Q: The target is the circadian clock protein KaiB: MTADALSLRLYVAGDGPNSREAIANLEAIRRDYLAVPCEVEIIDVFETPQRALEEGVLLTPMLVVERAGSREMIVGSLSEPGRVLARIGLGRGAGP

The starting minibinder is: MKGLNKKEREFAYLALRIFMKVLQAVIEKYKEQNLTVDEFFDLLNVSLYAYFQIALNKVEDEDLKERFALIAKEITEEGVEEAKENKDEILA

Predicted complex (target, then binder):
């Protein structure tokens, strides 16, 4: 079942260059490529470290992609949208 | 750890555990996502900084916090340099 809502949680560490780049790239991916309903949340591990611990997030930046009970964890700045979309099953770039 | 009191030794052990856990996680992602070597070390450094800062933010005594920060910095620098020297083995 791939029709369930898409959940995107981006864990960052403060406002360093890697954090700013990952946030900007995720925003661009959401704006330009994600036509399906999705929940998007930015989590700063300095503000809420318990959430990172509970989800097993040890690396930042980290995008946690959750859909239909499956979970993918993508590290890094998200600088290549096609690679991100391929890992979340939206590699065609279009959807209803 | 030479020259460290009991609290500093306990923090040093915590810092080493954080280093090893983060290193293992980056190694796993290196293989899974086909990271470059440069991406591997950037991710390692950023993630260590983040989790050491989380640990340091729990320390209320500012003098102790400063000493702990030096320990974390030393462990990071030495551990990252060792990983660079042994990258072929650890990334195999």
């Amino acid at each position: 079942m791939t029709a369930d809502a898409l959940s995107l949680r981006l864990y960052v560490a403060g406002d360093g260059p890697n954090s700013r780049e990952a946030i900007a790239n995720l925003e661009a991916i959401r704006r330009d490529y994600l036509a399906v309903p999705c929940e998007v949340e930015i989590i700063d591990v300095f503000e809420t470290p318990q959430r990172a611990l509970e989800e097993g997030v040890l690396l930042t930046p980290m995008l946690v992609v959750e859909r239909a009970g499956s979970r993918e964890m993508i590290v890094g700045s998200l600088s290549e949208p096609g690679r991100v979309l391929a890992r979340i099953g939206l590699g065609r770039g279009a959807g209803p | 750890m030479k020259g460290l009191n009991k609290k500093e030794r306990e923090f040093a052990y915590l810092a080493l555990r954080i280093f090893m856990k983060v290193l293992q996680a980056v190694i796993e992602k290196y293989k899974e996502q086909n990271l470059t070597v440069d991406e591997f070390f950037d991710l390692l450094n950023v993630s260590l900084y983040a989790y050491f800062q989380i640990a340091l933010n729990k320390v209320e005594d500012e003098d102790l916090k400063e000493r702990f920060a030096l320990i974390a910095k030393e462990i990071t620098e030495e551990g990252v340099e060792e990983a660079k020297e042994n990258k072929d083995e650890i990334l195999a």

A: All structures and binding effects discussed here are computed predictions, not measurements.

Q: Is the binder worse after L43K+I54M than the starting design, our first reference?

A: Yes, it is predicted to bind far worse. In helix 2, binder L43 rests against target V75, and binder I54 against target V45 and P49. The variant cannot be placed reliably on KaiB. Burying a charged lysine beside valine is a plausible cause, but the two changes are not separated.

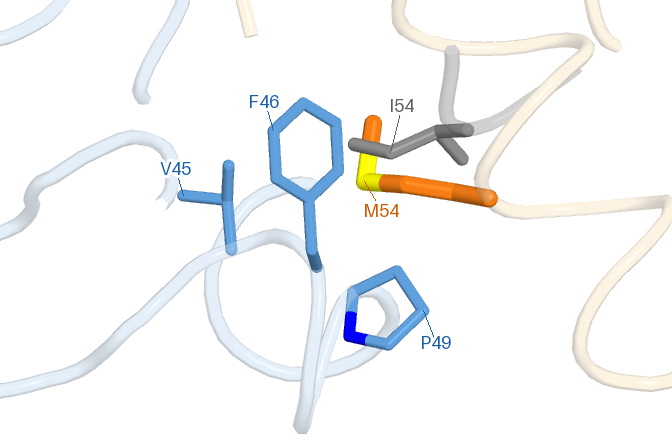
I54M beside target V45, F46 and P49, with the old side chain gray, the new one orange and target residues blue. The close-ups each come from a single predicted structure, whose polar contacts are dashed; some don't hold up in repeat predictions, and the text doesn't count them.

Q: What do you predict for complex formation with K29R?

A: It is predicted to be disfavored. From binder helix 1, either side chain lies against target L59, M73 and V75, hydrogen-bonds to the M73 backbone and sits near the target's positive R87. These matching contacts do not explain the loss, though arginine's broader tip may fit less comfortably.

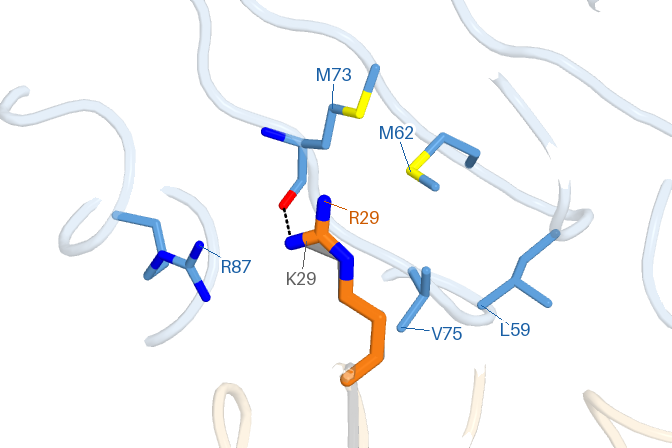
K29R with target L59, M62, M73, V75 and R87.

Q: What happens to binding when the binder carries V26A+E74S?

A: Predicted binding improves, and this variant becomes the reference. In helix 1, binder V26 presses against target L59, which alanine only grazes. Binder position 74, in helix 3, has no lasting target contact before or after. Alanine might relieve crowding around L59, but either change could be responsible.

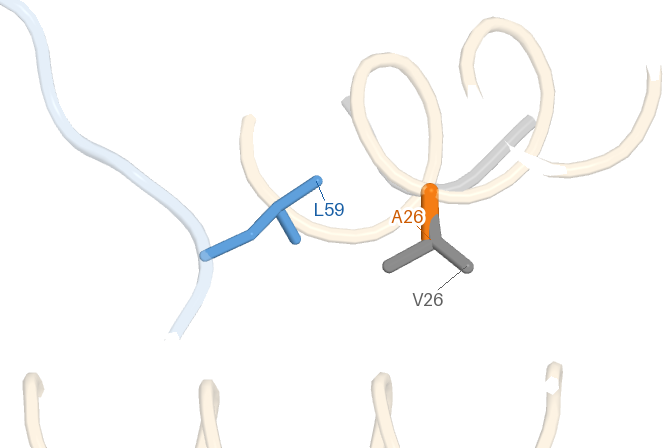
V26A next to target L59.

Q: In what direction, if any, would S47A move binding?

A: Sharply downward, in the prediction. Binder S47, in helix 2, sits against target L59 and hydrogen-bonds to the backbone of target T60. Alanine lacks the hydroxyl and keeps neither contact. The binder shifts, with its Q33 losing packing against target V75 and its A50 against target F46. That suggests the serine holds the helix in register.

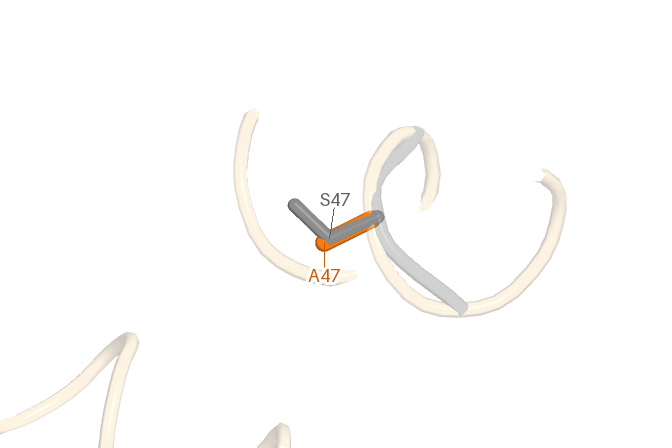
S47A, with the old binder overlaid on the variant's pose.

Q: Is the effect of V22G+E32N on affinity positive, negative or null?

A: The predicted effect is strongly negative. Both helix 1 residues make only light contact in the reference, binder V22 with target L58 and L59, and binder E32 with target R87. The variant has no dependable bound arrangement. Glycine may destabilize the helix, and asparagine removes a charge complementary to R87, so both could contribute.

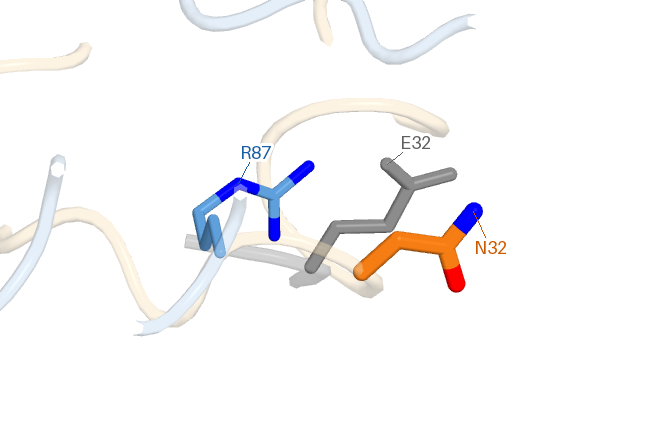
E32N near target R87, with the variant overlaid on the earlier design's pose.

Q: Does N34K+A55V make a worse binder than the reference?

A: No, it is predicted to bind better, and both changes carry forward. In the binder's loop, N34 has no stable target contact, whereas K34 hydrogen-bonds through its backbone to target R83. Binder position 55, in helix 2, makes no consistent contact either way. Target L58 also trades binder A25 for binder K21 as a packing partner. A subtle repositioning may be what helps.

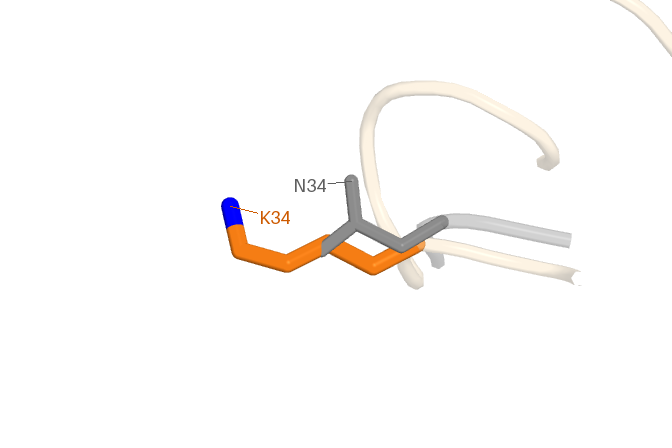
N34K in close-up.

Q: How should complex formation respond to E32Q?

A: It is predicted to be strongly disfavored. In this reference, binder E32 lies against target R87 and forms a salt bridge with it, despite the negative target E72 nearby. With glutamine, no convincing complex emerges. Glutamine is similar in size but neutral, so the negative charge appears to be what matters.

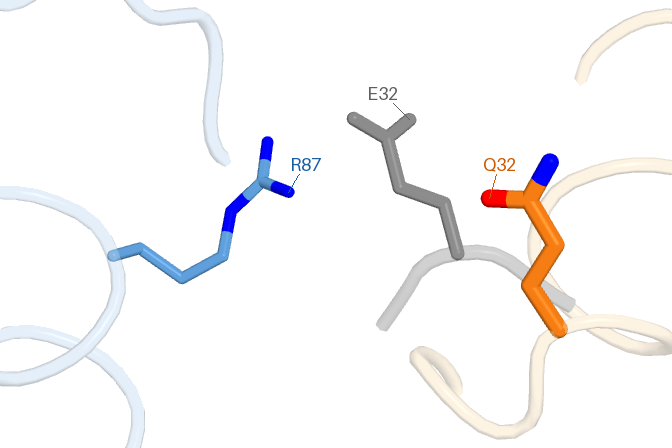
E32Q near target R87, with the variant superimposed on the earlier design's pose.

Q: What happens to binding with Y51Q?

A: It is expected to improve, making this the new reference. Both side chains reach from binder helix 2 to target L58, and binder I54 now gains packing against target F46. Replacing the bulky ring with a slimmer, flexible side chain may let the helix settle better.

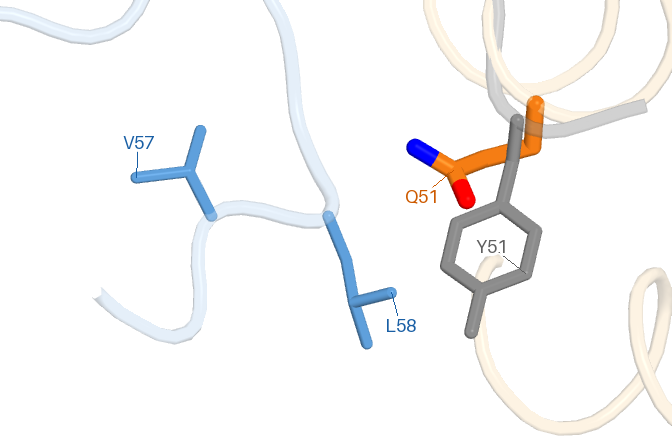
Y51Q beside target V57 and L58.

Q: Which way, if any, would K29V move binding?

A: Steeply downward, as modelled. Binder K29 lays its long hydrocarbon stem across target L59, M73 and V75 and hydrogen-bonds to the M73 backbone. Valine holds none of these contacts, and the binder sits differently. Taken with K29R, this suggests the site suits a long, slender side chain with a compact hydrogen-bond donor.

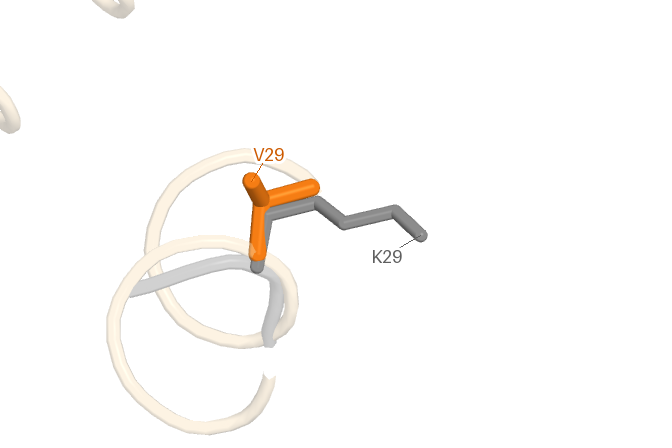
K29V, with the old binder superimposed on the variant's pose.

Q: Is K34G+V55A positive, negative or null for affinity?

A: Roughly null in the prediction, so the reference stays. Binder G34 only brushes target R83, without K34's backbone hydrogen bond, and binder position 55 still has no regular partner. Neither that bond nor the valine seems essential, which leaves the earlier gain from N34K+A55V without a clear explanation.

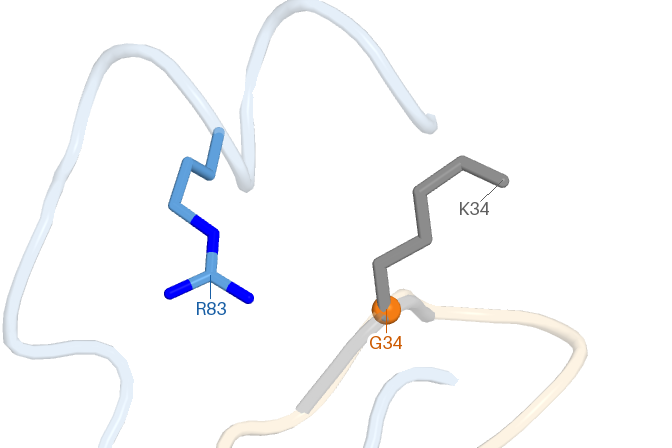
K34G next to target R83.

Q: Is the binder worse than the reference after A50S+I54W?

A: Yes, predicted binding is far worse. In helix 2, binder A50 nestles against target F46, while serine only skims target A13, V45, F46 and T60. Binder W54 keeps target P49 and reaches target L53, but gives up isoleucine's contacts with V45 and F46. Binder Q51 also loses target L58. Added polarity, added bulk or both may spoil the fit to this hydrophobic patch.

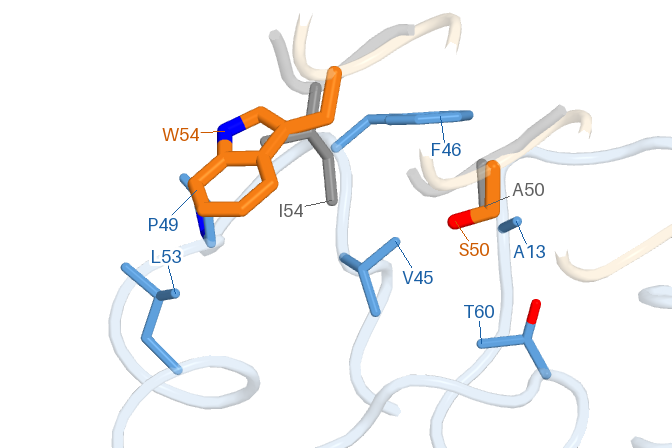
A50S+I54W among target A13, V45, F46, P49, L53 and T60.

Q: What is your prediction for complex formation with D42L?

A: It is predicted to be heavily disfavored. Binder D42, in helix 2, hydrogen-bonds to target N18. Leucine's side chain cannot make that bond and finds no lasting partner, and the binder adopts another placement. This polar contact probably helps orient the helix.

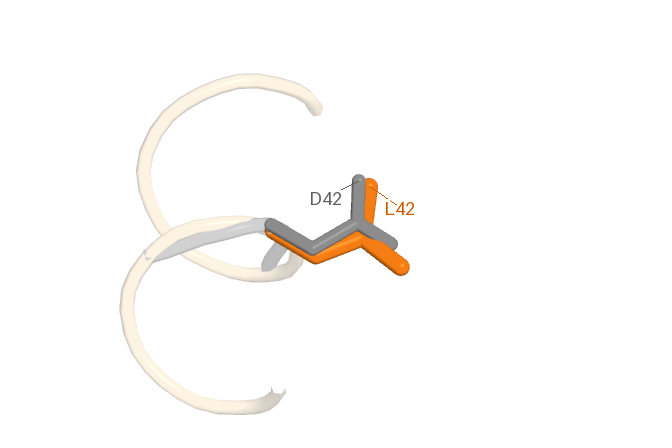
D42L, with the old binder aligned to the variant's pose.

Q: What happens to binding when the binder carries D42R+Y49F?

A: Predicted binding deteriorates. The binder docks differently, losing both its D42 hydrogen bond to target N18 and its Y49 packing, further along helix 2, against target F46. Losing aspartate is a reasonable suspect given D42L, although this drop is smaller and the effect of removing tyrosine's hydroxyl is not isolated.

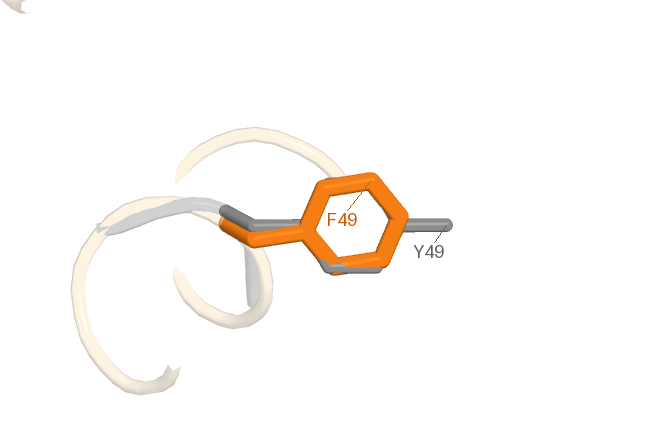
Y49F, with the old binder overlaid on the variant's pose.

Q: In what direction, if any, would A26S+K34E move binding?

A: Predicted binding stays about level, and the reference is kept. Alanine and serine at binder position 26 both just graze target L59. Binder E34 touches target R83 lightly, without the backbone hydrogen bond. Placing an opposite charge near that arginine brings no evident benefit in this pairing.

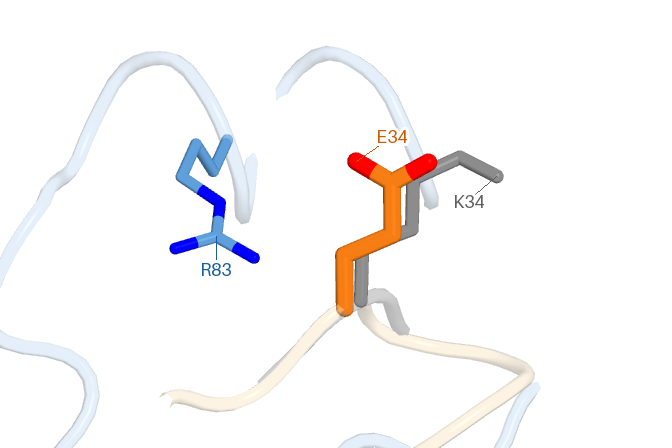
K34E beside target R83.

Q: Is the effect of S47Q+A50S on affinity positive, negative or null?

A: The computed effect is negative. Binder position 47 loses target L59 and the bond to the target's T60 backbone, binder position 50 loses target F46, and the binding arrangement changes. Glutamine can hydrogen-bond but may be too long to replace serine here. A50S could also contribute.

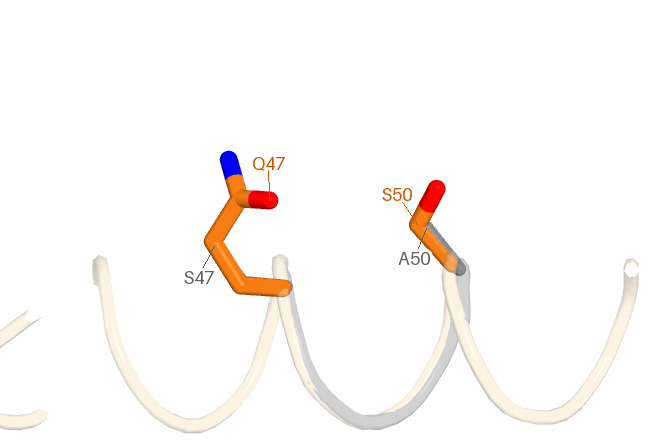
S47Q+A50S, with the old binder aligned to the variant's pose.

Q: Does L43M+V46T leave the binder worse than the reference?

A: Yes, it is predicted to bind worse. In helix 2, binder M43 retains leucine's contacts with target L59 and V75, while binder T46 replaces valine's packing against target N18 with a hydrogen bond. The contacts offer no clear cause. Methionine's flexibility or the cost of stripping water from threonine might outweigh the new bond.

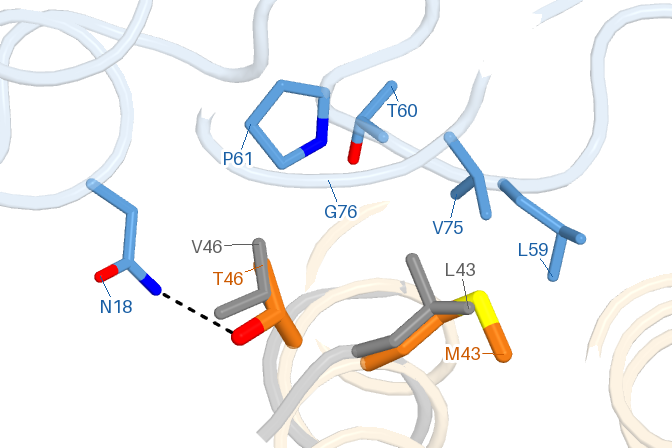
L43M+V46T with target N18, L59, T60, P61, V75 and G76.

Q: Which design comes out best overall?

A: The one carrying V26A+N34K+Y51Q+A55V+E74S. It has a confidently modelled interface and is predicted to bind far better than the start.

Its sequence is: MKGLNKKEREFAYLALRIFMKVLQAAIEKYKEQKLTVDEFFDLLNVSLYAQFQIVLNKVEDEDLKERFALIAKSITEEGVEEAKENKDEILA

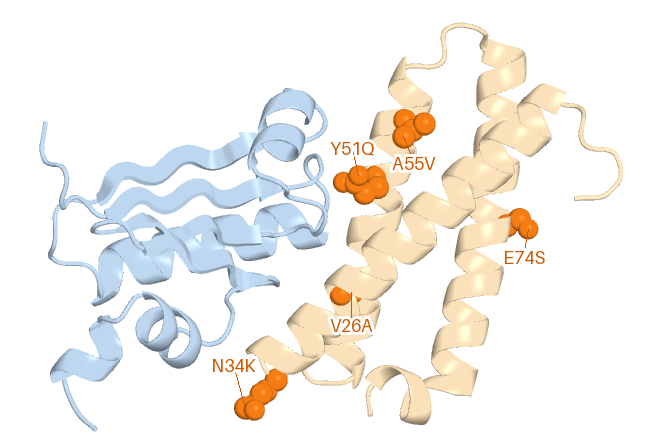
The whole final complex, with the target pale blue, the binder pale orange and side chains that differ from the start shown as orange spheres.

Q: What does KaiB want from a binder?

A: The predictions favor close packing on two hydrophobic patches, held in place by polar contacts. Around target L59 and V75, binder A25, L35 and L43 supply nonpolar surface, alongside the stems of binder K29 and Q33. Target F46 is surrounded by binder Y49, the small A50, Q53 and I54, with the isoleucine also covering target V45 and P49.

Single changes give the clearest support for four binder residues: lysine at 29 for the target's M73 backbone, negative glutamate at 32 for target R87, aspartate at 42 for target N18, and serine's small hydroxyl at 47 for the target's T60 backbone. Glutamine is also favored over tyrosine at binder position 51, beside target L58. Small side chains suit binder position 26, and its loop position 34 appears tolerant.

The predictions argue against replacing those four polar residues, even with near relatives as in K29R or E32Q. Less certainly, because the changes come in pairs, they discourage glycine at binder position 22, a charge at 43, polar side chains at 46 or 50, and a bulky ring at 54.